# Mutating a nanobody against the helical face of LuxU

The nanobody covered a largely helical surface of LuxU, a phosphorelay protein from Vibrio. Much of this patch was hydrophobic, built from leucines, a valine, a methionine and a phenylalanine. It also included a glutamine, a threonine, a glutamate and a stretch of helix bearing small glycine and serine residues.

Target sequence: MAESYLELTKLEQLKVQVGEAMFPTLLGLFKQELNEYREQLVGGDAEQIGRICHAIKGSAPSFGAKPLTQLATEMDLLFKSGRKEELQQQVPQLLEMLSNTEQGVNKLL

Starting nanobody: QVQLVESGGGLVQAGGSLRLSCAASGFTDSILFMGWYRQAPGKEREFVAAIQKSNGNTYYADSVKGRFTISRDNAKNTVYLQMNSLKPEDTAVYYCAVIARDPRRGGALSVYWGQGTQVTVSS

The structures, and every judgment that binding rose or fell, were computed rather than measured. Numbering runs sequentially along each chain and follows no antibody scheme.

In the starting model, binder residues F33 (CDR1), F47 (framework), A50 and Y59 (CDR2), and I99 (CDR3) gathered around target M22. Framework Y37 lay against target V18 and hydrogen-bonded to its backbone. In CDR3, R101 formed a salt bridge with target E33, the backbones of A108 and L109 hydrogen-bonded to target G58 and S62 respectively, and V111 rested on target Q17. All mutations were in the binder, and each variant was compared with the reference, meaning the best design up to that point.

## F33Y

F33Y probably left the binder holding LuxU less tightly, according to the prediction. F33 had rested against target M22, T25 and L26, whereas the tyrosine variant could not be placed reliably. The added hydroxyl may have been costly to bury among these mostly nonpolar neighbours. The starting design remained the reference.

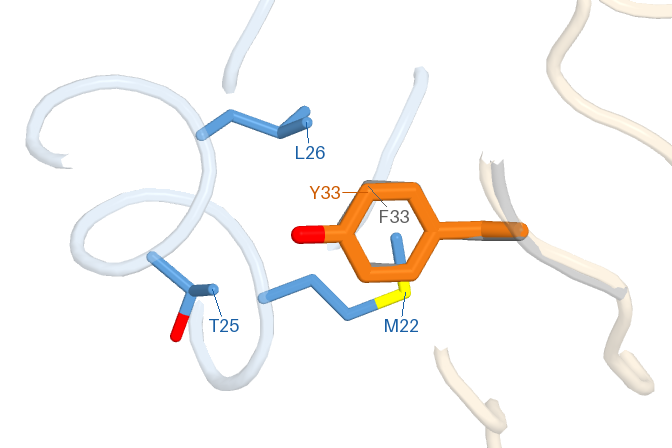
F33Y laid onto the earlier design's pose, with the old side chain in gray, the new one in orange, and target M22, T25 and L26 in blue. Dashes in these pictures mark polar contacts in a single prediction; the discussion ignores those that don't recur across predictions.

## R101Y

Checked in silico, R101Y looked like an upgrade. The arginine had paired with target E33 and leaned on target S59, and the tyrosine kept the S59 contact while giving up the salt bridge. Exposed salt bridges often contribute little once desolvation is paid for, so a stiffer aromatic side chain may have served better here. This variant became the reference.

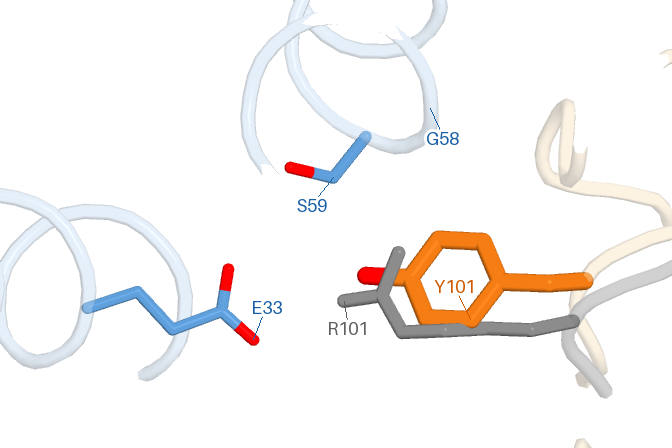
R101Y beside target E33, G58 and S59.

## F33V

With F33V in place, predicted binding was much weaker than for the reference. No dependable model of the complex emerged. Valine is hydrophobic but short and branched, and it probably could not span target M22, T25 and L26 as the phenyl ring had.

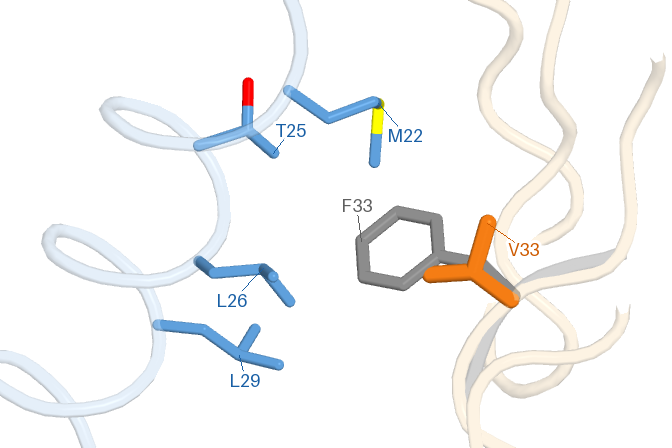
F33V laid onto the earlier design's pose, with target M22, T25, L26 and L29.

## Y101D

Y101D was predicted to leave the binder gripping far less tightly. The tyrosine had lain against target S59, but the aspartate variant's position on LuxU was uncertain. Losing the ring while bringing a negative charge near target E33 was a plausible cause.

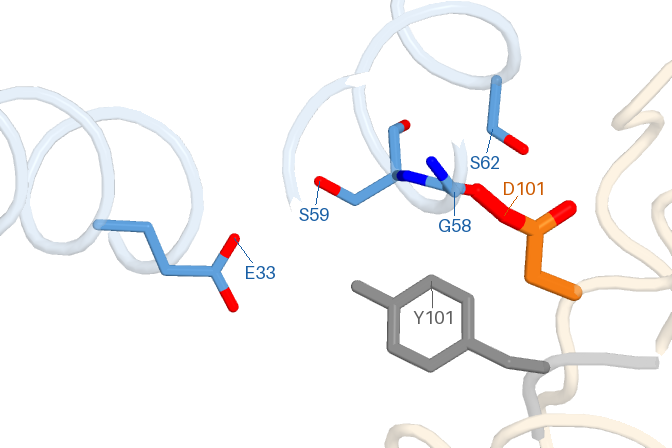
Y101D with target E33, G58, S59 and S62.

## L32V and L109I

Tested computationally, L32V with L109I looked like a downgrade. Binder L32 in CDR1 had touched target L29, and the backbone of binder L109 had bonded to target S62. The variant gave no trustworthy pose for comparison. Both replacements branch closer to the backbone than leucine, which may have altered reach or loop shape, but their effects could not be separated.

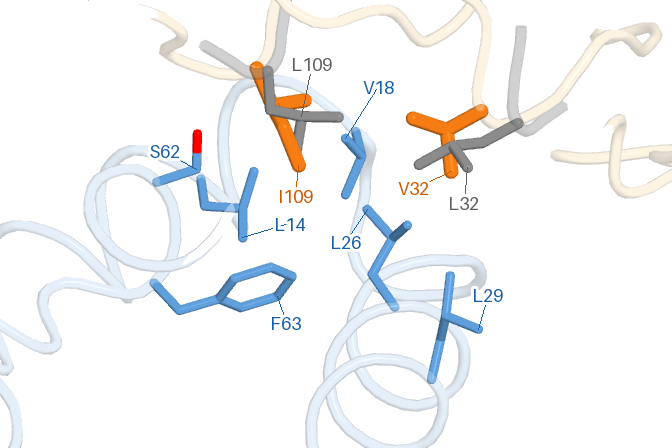
L109I and L32V with target L14, V18, L26, L29, S62 and F63.

## T28I and V111I

With T28I and V111I in place, modelled binding was much stronger than for the reference. Position 28 in CDR1 made no lasting contact with LuxU before or after, and I111 sat on target Q17 as the valine had. Elsewhere, binder Y101 gained contact with target E33, and binder L109 with target L14.

The extra carbon at 111 may have helped seat CDR3, although an indirect contribution from I28 could not be excluded. Both mutations were carried forward in the new reference.

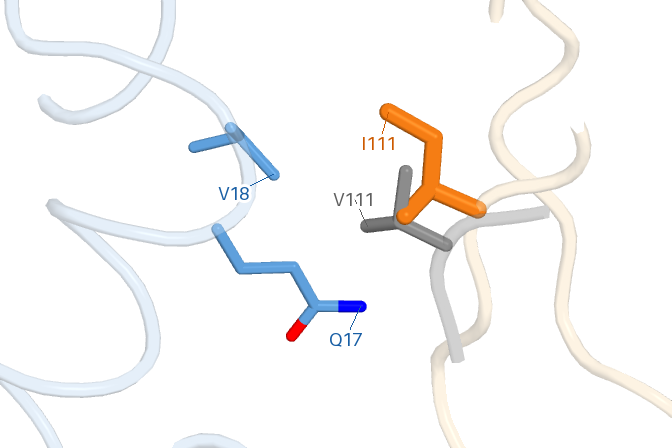
V111I next to target Q17 and V18.

## I111N

I111N probably loosened the binder's hold a great deal, judging by the computation. Where isoleucine had pressed against target Q17, asparagine hydrogen-bonded to both its backbone and its side chain. Such bonds largely replace ones already made with water, and here they apparently did not repay the loss of nonpolar contact.

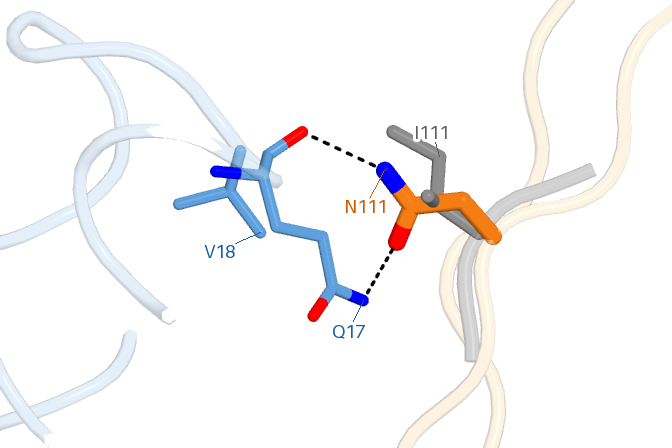
I111N next to target Q17 and V18.

## F33L and G106S

In silico, F33L with G106S looked like a large step down. L33 touched target L29 instead of the M22, T25 and L26 surface that phenylalanine had covered. In CDR3, G106 had grazed target G58, and serine only brushed K57 and G58. Binder Q52 also gained contact with target L29, while binder Y101 lost its packing against target E33. Loss of the ring fitted the earlier results at 33, but replacing a flexible glycine could also have mattered.

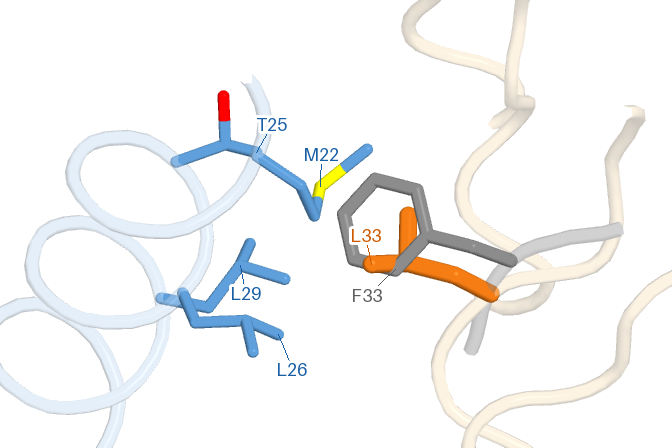
F33L among target M22, T25, L26 and L29.

## Y59L and I99G

With Y59L and I99G together, computed binding was weaker than for the reference. Residue 59 switched from target T25 to M22, and glycine lost the light contact that I99 had made with target M22 and L26. Binder Q52 picked up target T25 and binder Y101 reached target F63, but binder L32 and F33 lost target L29 and T25 respectively. The pair seemed to have shifted the interface at the expense of CDR1.

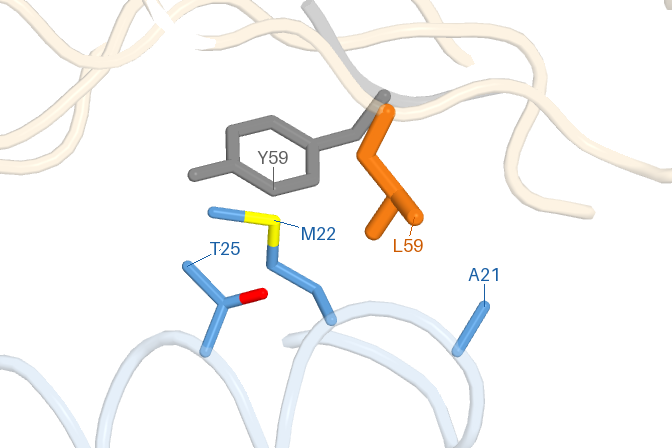
Y59L with target A21, M22 and T25.

## L32M and S110N

L32M with S110N was expected to leave the nanobody much less tightly bound. Methionine kept leucine's contact with target L29, and N110 in CDR3 formed a hydrogen bond to target Q17, which serine had only skimmed. The one visible loss was the packing of binder Y101 against target E33, so the contacts did little to explain a drop this large.

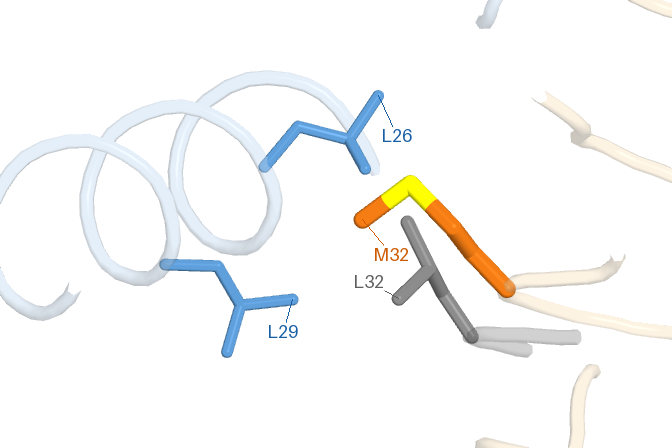
L32M beside target L26 and L29.

## Y101R

Checked computationally, the reversion Y101R looked like a downgrade. In this reference, tyrosine hydrogen-bonded to target E33 and lay against both E33 and S59. Arginine replaced those interactions with a salt bridge to E33, while binder L32 lost target L29 and binder Y59 gained target M22. This again suggested that the site valued tyrosine's shape over a complementary charge.

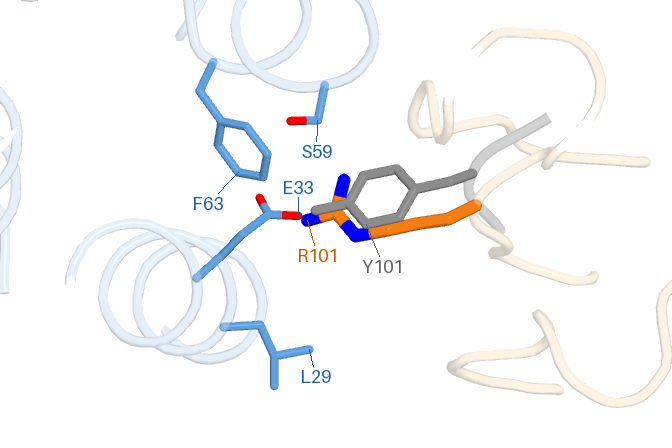
Y101R with target L29, E33, S59 and F63.

## A108V

With A108V in place, predicted binding fell far below that of the reference. Alanine had made glancing contact with target G58 and S62. Valine kept only the touch on S62, and binder Y101 no longer packed against target E33. Glycine lets a partner approach a helix closely, so a branched side chain opposite it may have displaced CDR3.

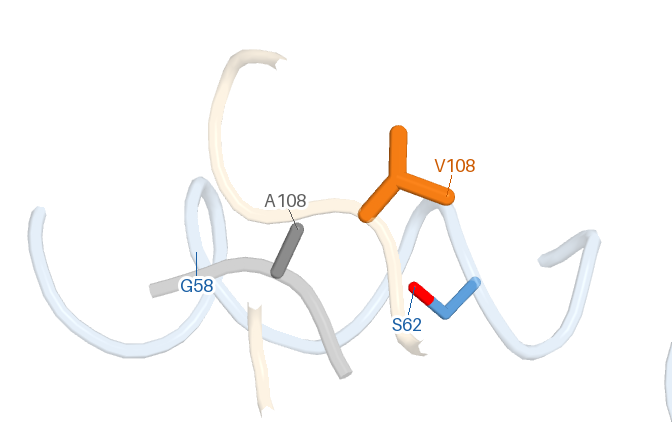
A108V facing target G58 and S62.

## G106T and A108M

G106T with A108M probably left a much looser complex, going by the model. T106 brushed target K57 as well as the G58 that glycine had grazed, and M108 engaged target G58 and S62 as lightly as alanine had. Binder Y101 again lost its packing against target E33. Added bulk seemed unwelcome in this part of the loop, though neither mutation could be blamed alone.

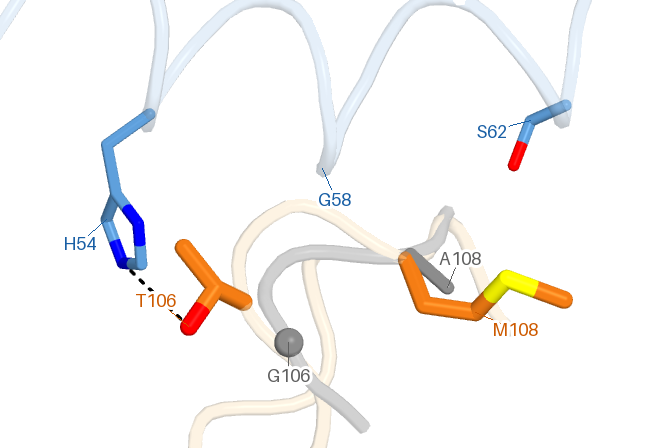
A108M and G106T with target H54, G58 and S62.

## Q52R and Y101R

Evaluated in silico, Q52R with Y101R looked like a severe downgrade. Q52 in CDR2 had just reached target L29, and Y101 had engaged target E33 and S59. The double mutant could not be positioned with any certainty. Since Y101R alone had cost less, Q52R probably added to the damage, perhaps by placing a long, charged side chain beside a leucine.

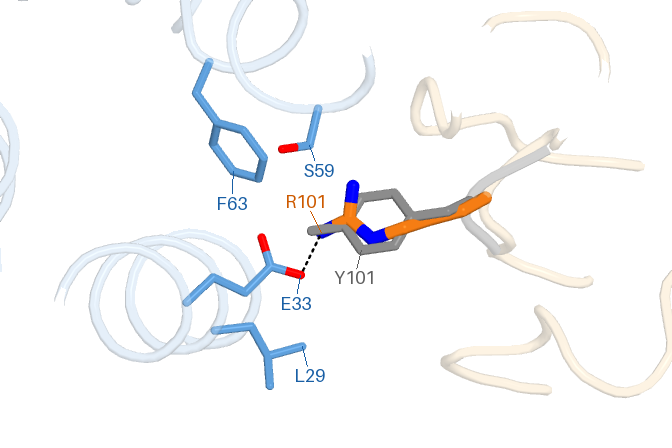
Y101R in the double mutant, with target L29, E33, S59 and F63.

## K53R and Y101R

With K53R and Y101R in place, modelled binding was much weaker than for the reference. R101 again traded tyrosine's contacts for a salt bridge to target E33, and binder L32 again lost target L29. Position 53 in CDR2 had no persistent contact as either lysine or arginine, so the contacts did not explain why the pair fared worse than Y101R alone.

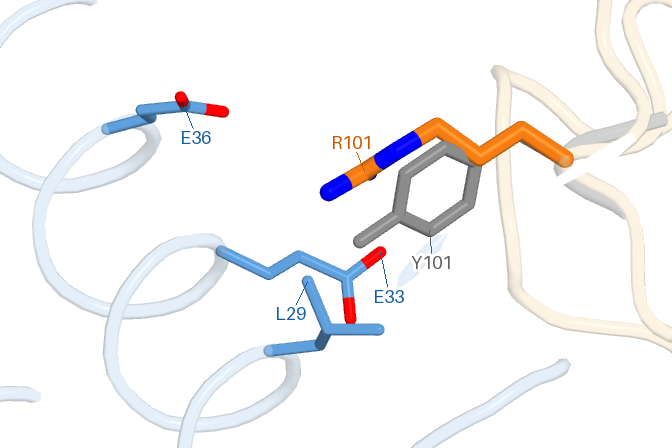
Y101R with the old binder laid onto the new pose, showing target L29, E33 and E36.

## L109M

L109M was predicted to leave the binder far less tightly attached. Leucine had touched target L14 and bonded through its backbone to target S62. Methionine kept both interactions and also spread across target L26, S62 and F63. That broader contact did not account for the result, although crowding or the cost of ordering a flexible side chain may have outweighed it.

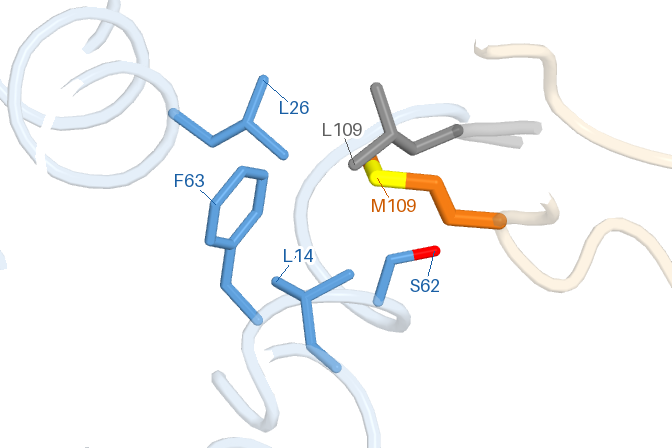
L109M among target L14, L26, S62 and F63.

## Q52E and Y59Q

Checked in silico, Q52E with Y59Q looked like an upgrade. E52 only skimmed target L29, as glutamine had. Y59 had rested on target T25, whereas Q59 hydrogen-bonded to T25 and to the backbone of target A21. An amide can both donate and accept hydrogen bonds, which probably suited these polar groups, but a contribution from the new charge at 52 could not be ruled out. Both mutations were kept.

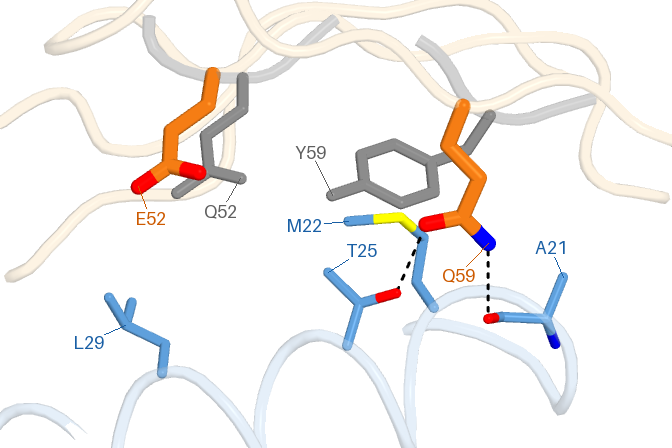
Y59Q and Q52E with target A21, M22, T25 and L29.

## T28I, Q52E, Y59Q, R101Y and V111I together

This last variant was the best overall. Its predicted binding was far better than that of the starting nanobody, and its interface was modelled with confidence.

Final nanobody: QVQLVESGGGLVQAGGSLRLSCAASGFIDSILFMGWYRQAPGKEREFVAAIEKSNGNTQYADSVKGRFTISRDNAKNTVYLQMNSLKPEDTAVYYCAVIAYDPRRGGALSIYWGQGTQVTVSS

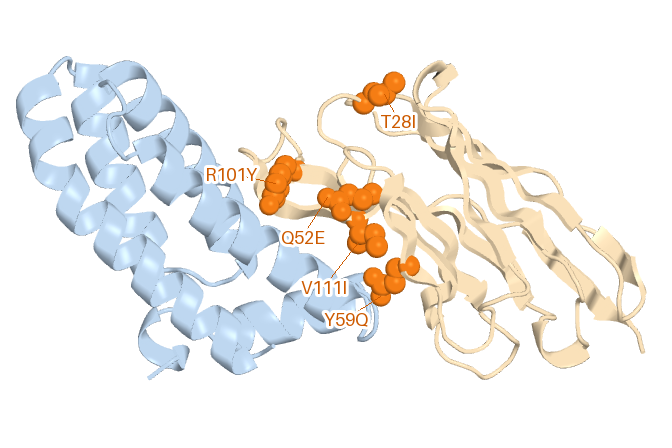
The final complex, with LuxU in pale blue, the nanobody in pale orange and the side chains that differ from the start as orange spheres.

The predictions favored a binder that covered the hydrophobic patch with closely fitting side chains. Binder F33 spanned target M22, T25 and L26, and did better than tyrosine or valine. Binder L32 met target L29, binder I99 met target L26, and binder L109 met target L14 and F63 while its backbone held target S62. Binder Y37, F47 and A50 covered target V18, A21 and M22 between them, though they were never varied.

Around that patch, the models preferred tyrosine at binder position 101, against target E33 and S59, and a nonpolar isoleucine at 111, against target Q17 and V18. They also favored a hydrogen-bonding glutamine at binder position 59, at least alongside E52, and small residues at 106 and 108, opposite target G58.

The binder changes they argued against were arginine or aspartate at 101, asparagine at 111, methionine at 109, extra bulk at 108 and the tested departures from phenylalanine at 33. A new salt bridge, hydrogen bond or wider contact did not by itself improve predicted binding, and several losing variants gained one while giving up packing that was already in place.